A protein surface that mixes charged and greasy side chains poses an awkward chemical problem: a binder must cover the greasy parts without stripping water from charges it cannot satisfy. Our surface belonged to 7,8-dihydroneopterin aldolase from Actinomycetota, a folate-pathway enzyme, and our binder was a nanobody. Every structure and binding effect here was inferred by computation, and none was measured.

The target sequence was: MEIRVEGLEIYAHHGATAEERATGGRYVLDVVLFVSACRAGETDALADTIDYGAVVGRVVEVVRGDSYRLLERLATVVAEDLLARFPVDRVWVRVAKPQPPLDAVVAAAAVTVELTRPLT

The starting nanobody was: QVQLVETGGGLVQAGGSLRLSCAASGSTISNYAMGWFRQAPGKEREFVATIWAYTNLPYYADSVKGRFTISRDNGKNMVYLQMHSLKPEDTAIYYCAAEKVEYRSSRRGPVYWGQGTQVTVSS

Computed backbone of the complex, before any changes:
Amino acid sequence: MEIRVEGLEIYAHHGATAEERATGGRYVLDVVLFVSACRAGETDALADTIDYGAVVGRVVEVVRGDSYRLLERLATVVAEDLLARFPVDRVWVRVAKPQPPLDAVVAAAAVTVELTRPLT
Amino acid sequence: QVQLVETGGGLVQAGGSLRLSCAASGSTISNYAMGWFRQAPGKEREFVATIWAYTNLPYYADSVKGRFTISRDNGKNMVYLQMHSLKPEDTAIYYCAAEKVEYRSSRRGPVYWGQGTQVTVSS
Repeated sequence: MEIRVEGLEIYAHHGATAEERATGGRYVLDVVLFVSACRAGETDALADTIDYGAVVGRVVEVVRGDSYRLLERLATVVAEDLLARFPVDRVWVRVAKPQPPLDAVVAAAAVTVELTRPLT
Repeated sequence: QVQLVETGGGLVQAGGSLRLSCAASGSTISNYAMGWFRQAPGKEREFVATIWAYTNLPYYADSVKGRFTISRDNGKNMVYLQMHSLKPEDTAIYYCAAEKVEYRSSRRGPVYWGQGTQVTVSS
């Protein structure tokens, strides 16, 4: 089973330069949580599913908490946090920065991380 | 490849405390997820705790949550398990484990195990 949060927009303070971090920017996240044993389809019980509202809340807290220089680090931190806090087997996280501050004009710079729960 | 050696096991009374240490060698553990497992006589090895490579976020089995704390010191290449409020059912051989984390793939990296250290909780 997959649980998806798509197009989550967060204003946050990340980037390689101090000026970029001080100014902040818009970030768009997509998250997929993979659950191999979810009984909610059988039981219709909230205790048997992942509350996607709670997932959104954690992602917002992580993205707005500490400041990171690299999109790769931000995506990694989000992925590890979700695996640590939710009973899921694997996560996929995409972090996009629209209109990044580059010498070229691009629509977005984005990174993707996929993590499986270790030591299982 | 990494080698793991556990220390700090022993005999302790119920309600007591004990700290396990795991010394890693052969490779730095900075990009490894580290964990503790245990095996009681006649039972399968069970998960106790894991600590993540980069965030250092821990997660625990329900049976130890609130009583055990996992931590790591990458500078010393060490992992710890602080155990409080010990119960007779915590009696087991405790194993340190390391898994290299694959952030760009769903494939699992290799897992390395220590030799184990005995923890015995008497009533």

Residues were numbered sequentially along each chain, without antibody numbering. Each mutant was compared with the best design so far, the parent sequence.

We began with Y to P at position 59, in CDR2, and S to L at position 106, in CDR3. The starting nanobody had no reliable placement on the target, so neither old residue had known partners. With these changes, predicted affinity held roughly steady. The placement remained uncertain, and the parent stayed.

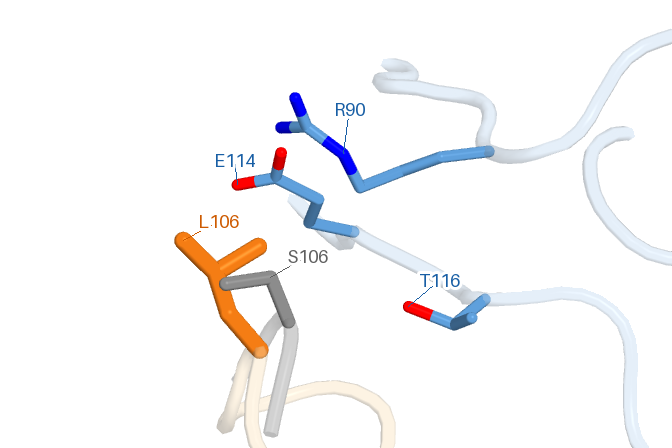
S to L at binder position 106 near target R90, E114 and T116, with the old side chain gray, the new one orange and target residues blue. Dashes in these pictures mark polar contacts in a single prediction; only those that persist from model to model count as bonds in the text.

The next mutant combined G to N at position 35, in CDR1, with Y to F at 59, E to D at 99 and V to A at 101, again without known contacts. It was a weaker predicted binder than the parent. It too lacked a dependable pose, leaving the loss unexplained.

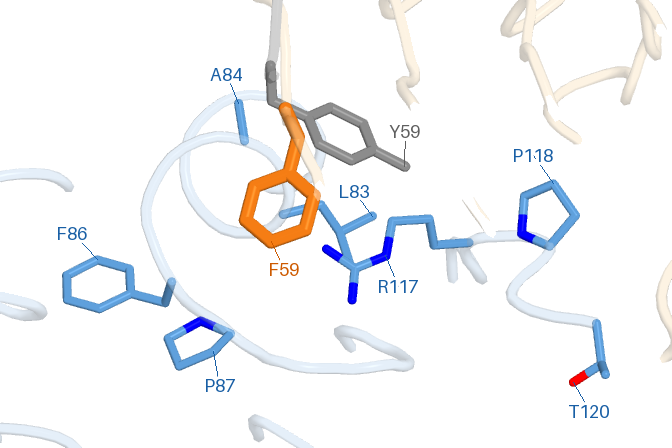
Y to F at binder position 59, with target residues including A84, R117 and P118.

Then came G to Y at position 35 alone. Judged against the parent, it diminished modelled binding. No trustworthy contacts emerged, although a ring may simply have been too large for a place that held glycine.

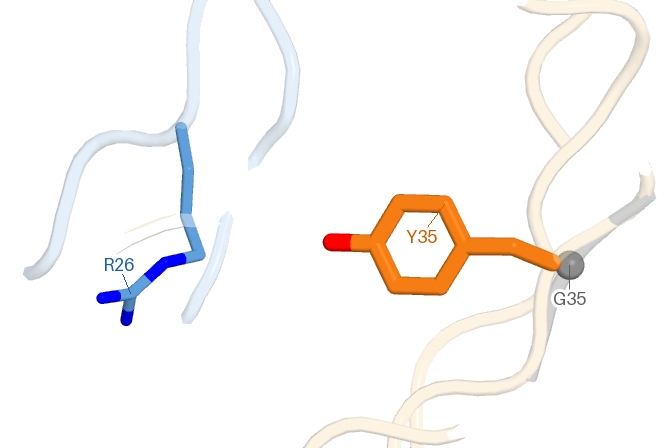
G to Y at binder position 35 beside target R26, with the old binder laid onto the new pose.

Another mutant took G to L at position 35, T to W at 50, T to R at 55 and A to Y at 98, all from the same unplaced parent. It was predicted to bind worse. Every side chain had grown, but without a settled pose we could blame none in particular.

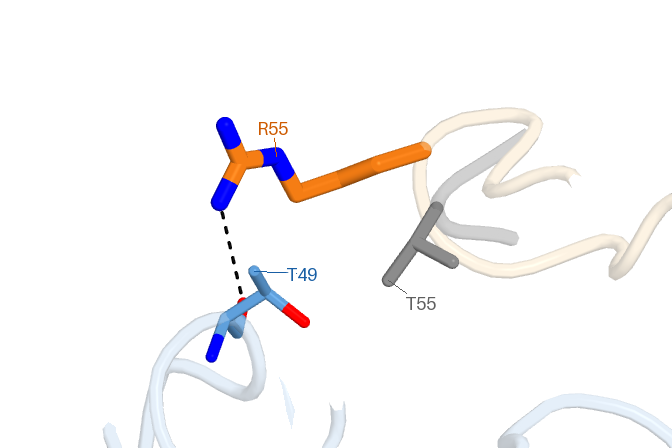
T to R at binder position 55 beside target T49, with the old binder laid onto the new pose.

We turned to W to L at position 52 and Y to F at 54, two CDR2 aromatics with no established partners. Together they left computed affinity far higher, and this mutant became the parent. Now there was a credible interface. L52 lay against target E80, A84 and P118, while F54 rested on R73, T76 and E80 and hydrogen-bonded to E80 through its backbone. A smaller residue and a less polar ring plausibly sat better against this helix, though their contributions were not separated.

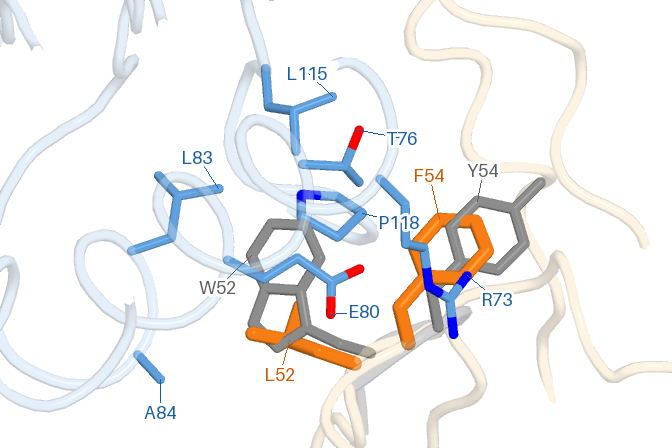
W to L at binder position 52 and Y to F at 54, with target residues including R73, T76, E80, A84 and P118.

Next were G to K at position 35 and A to Y at 53. G35 had grazed target L119, and the backbone of A53 had hydrogen-bonded to E80. The prediction was a large decrease in binding. The pose became uncertain again, perhaps because one or both sites lacked room, and we kept the parent.

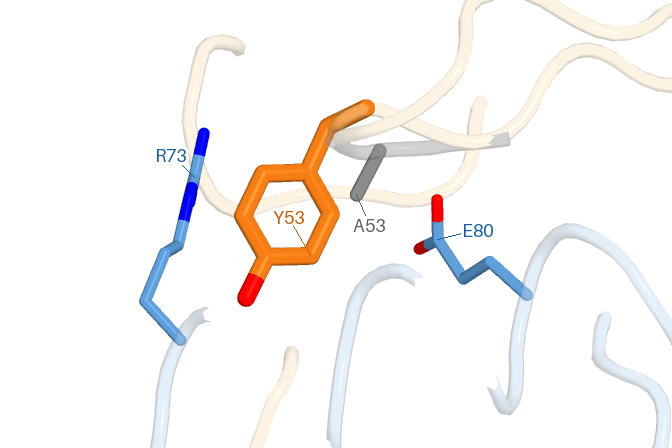
A to Y at binder position 53 near target R73 and E80, with the mutant laid onto the parent's pose.

We then tested Y to F at position 59 alone. The tyrosine had leaned on target R117 and hydrogen-bonded to the backbone of P118. Without its hydroxyl, expected affinity stayed about level, and the parent was retained. F59 still lay on R117, suggesting that the lost hydrogen bond had been worth little.

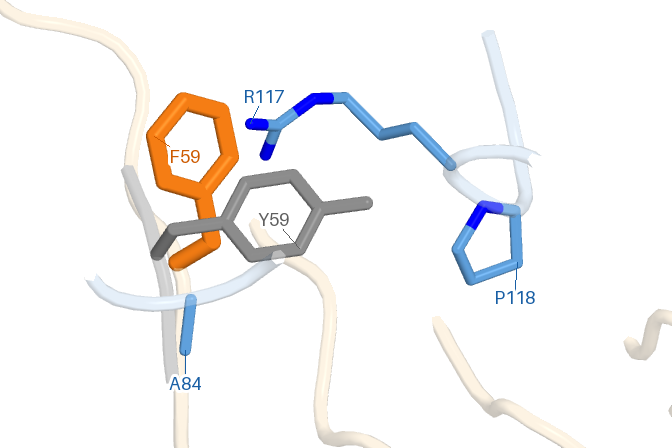
Y to F at binder position 59, with target A84, R117 and P118.

T to I at position 50 replaced a residue that only brushed target P118 and L119. This mutant was a weaker modelled binder than its parent. I50 and binder A97 both gained contact with L119, while Y59 lost its bond to P118. That bond had seemed dispensable, so the likelier trouble was extra bulk shifting the target's tail.

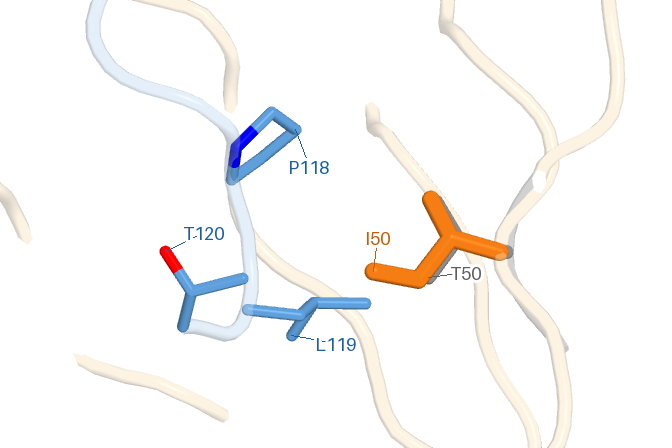
T to I at binder position 50, with target P118, L119 and T120.

The following mutant paired G to D at position 35, beside target L119, with Y to A at 103, whose ring had covered T76, V113 and L115. Against the parent, the pair sharply diminished predicted binding. No reliable pose survived. Either a charge near leucine or the loss of hydrophobic cover could have been responsible.

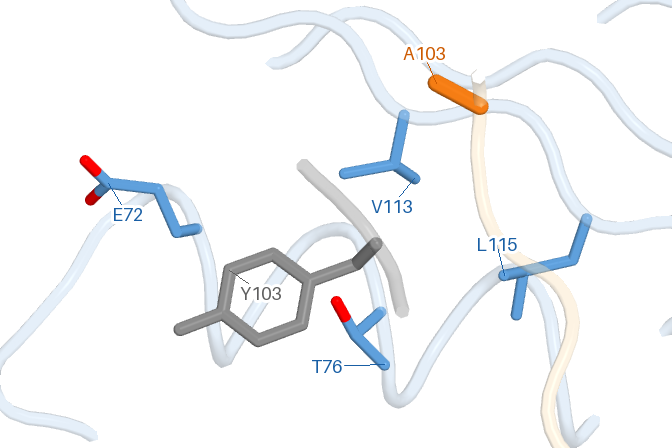
Y to A at binder position 103 near target E72, T76, V113 and L115, with the mutant laid onto the parent's pose.

Then we saw A to Y at position 33, L to Y at 52, F to Y at 54 and V to W at 111. A33 had touched target P118, L52 and F54 had lined the helix around E80, and V111 had met L119. This mutant was computed to bind far worse. Y33 added a hydrogen bond to E80 and Y52 reached L83, while Y54 and W111 kept the old partners. However, binder Y59 and E99 lost interactions with P118, and R108 left T116. The added bulk probably pushed the tail out of place.

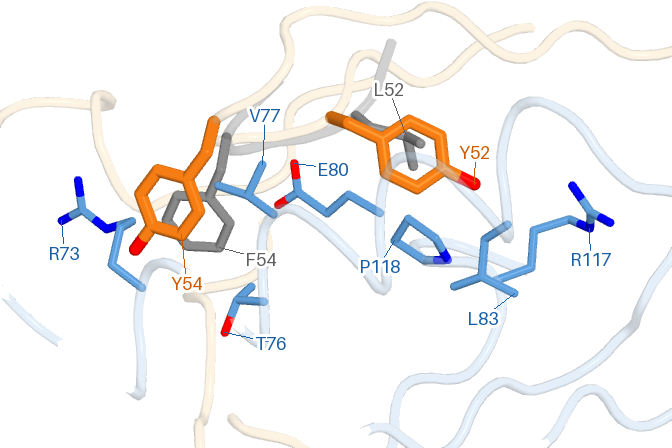
L to Y at binder position 52 and F to Y at 54, with target residues including R73, T76, E80, L83 and P118.

Y to I at position 103 revisited the ring lying over target T76, V113 and L115. It left predicted affinity higher and gave us a new parent. I103 touched only L115, and binder F54 stopped packing against R73, so the contacts did not explain the gain. A compact hydrophobic side chain may just have fitted the strand more comfortably.

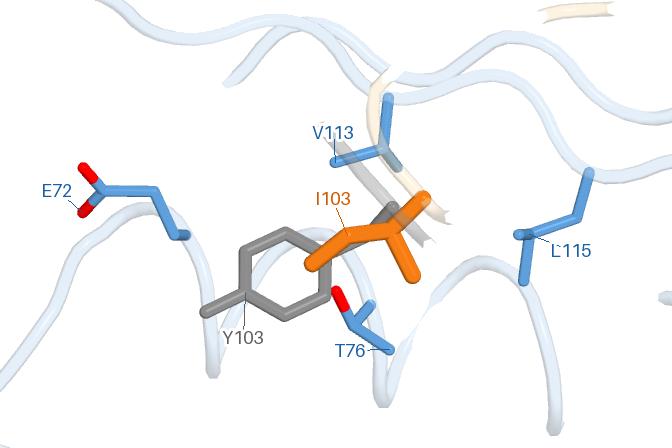
Y to I at binder position 103, with target E72, T76, V113 and L115.

We next paired F to N at position 54 with Y to F at 59. F54 now lay on target T76 and E80, its backbone bonded to R73 and E80, and Y59 touched R117 and P118 as before. The calculation returned a decrease in binding. N54 added hydrogen bonds to R73 and E80, but binder A53 lost its bond to E80 and F59 lost the one to P118. Since F59 had been neutral in an earlier parent, suspicion fell on N54, whose exposed polar bonds may have been poor compensation for a ring.

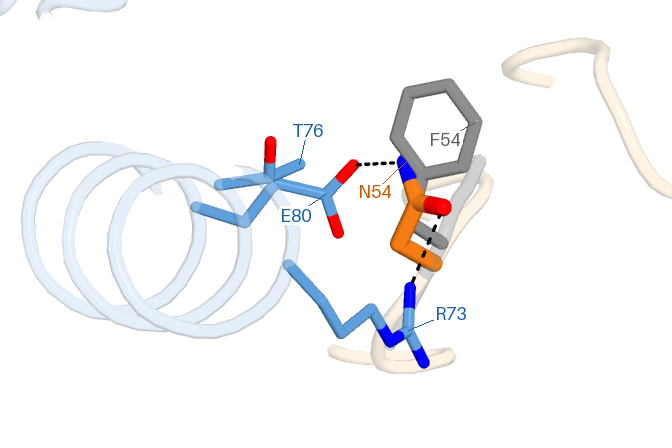
F to N at binder position 54, with target R73, T76 and E80.

Another mutant carried N to G at position 56, R to G at 104, S to I at 106 and R to H at 108. N56 had no lasting partner, R104 formed a salt bridge with target E72, S106 skimmed E114 and T116, and R108 lay on T116 and hydrogen-bonded to T120. With these changes, predicted affinity rose, and the mutant became the parent.

G104 now paired backbone to backbone with target E114, while I106 rested on R90 and E114 and bonded to T116 through its backbone. H108 stayed on T116, and G56 just reached E80. Binder Y59 also gained A84, and I103 gained V113. CDR3 seemed to have settled along the target's strand, though no single change could take the credit.

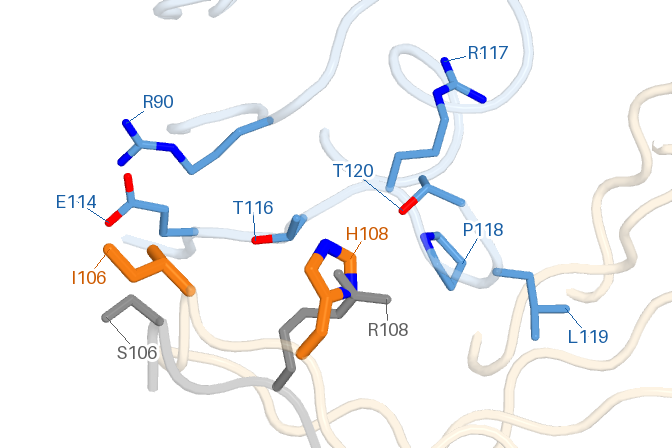
S to I at binder position 106 and R to H at 108, with target residues including R90, E114, T116 and T120.

T to R at position 50 again altered the light contact with target P118 and L119. The result was a weaker predicted binder. R50 pressed on both and on R117, bringing two positive charges together, while binder Y59 lost A84 and R117. Repulsion may have contributed, but uncharged isoleucine had also lost ground here, pointing to size as a shared cause.

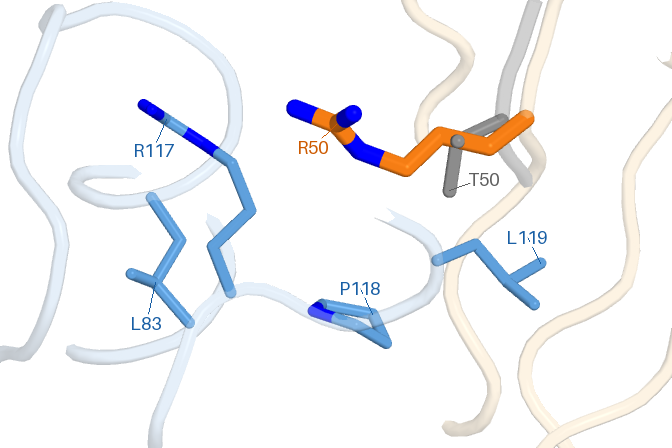
T to R at binder position 50, with target L83, R117, P118 and L119.

We also examined L to W at position 52, F to Y at 54, G to S at 104 and I to S at 106. The first two old residues had held the target helix around E80, and the other two the strand around E114. Judged against the parent, modelled binding was greatly diminished. W52 reached L83 and Y54 lay on R73, but Y54 lacked the backbone bond to R73. S104 had no stable partner, S106 lost R90, and binder Y59 came away from A84 and R117. New contacts from binder T50 to L119 and V101 to L115 apparently could not offset disturbing both patches.

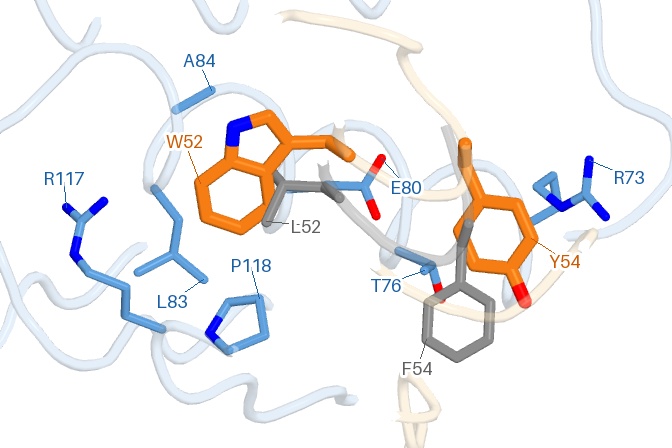
L to W at binder position 52 and F to Y at 54, with target residues including R73, T76, E80, L83 and A84.

The best design therefore carried L52, F54, G56, I103, G104, I106 and H108. It was predicted to bind far better than the start, with a confidently modelled interface.

Its sequence was: QVQLVETGGGLVQAGGSLRLSCAASGSTISNYAMGWFRQAPGKEREFVATILAFTGLPYYADSVKGRFTISRDNGKNMVYLQMHSLKPEDTAIYYCAAEKVEIGSIRHGPVYWGQGTQVTVSS

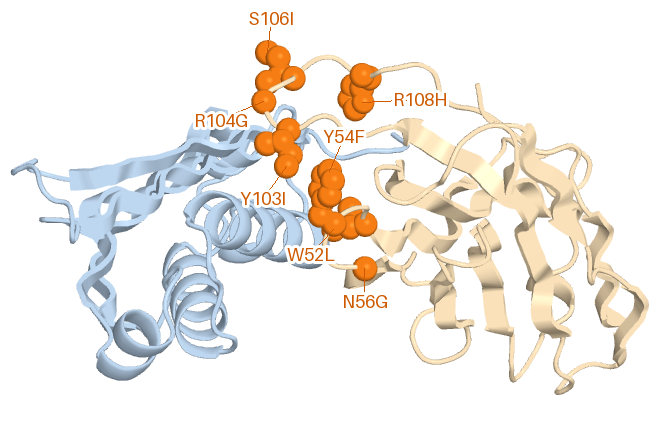
The final complex, with the target pale blue, the binder pale orange and side chains differing from the start as orange spheres.

So what did this target want? On its helix, the predictions favored a modest hydrophobe at binder position 52 and a plain aromatic ring at 54, with the backbone of 53 to 55 bonding to target E80. Along its strand, they favored compact hydrophobes at binder 103 and 106, with glycine at 104 pairing with target E114. At its tail, they favored a ring at binder 59 against target R117, with A33, F37, E99 and V111 surrounding P118 and L119. Several of these preferences rested on grouped changes.

The predictions discouraged enlarging binder G35 or T50, putting positive charge beside target R117, and crowding CDR2 with bigger aromatics. Throughout, they appeared to reward a comfortable fit more than additional contacts.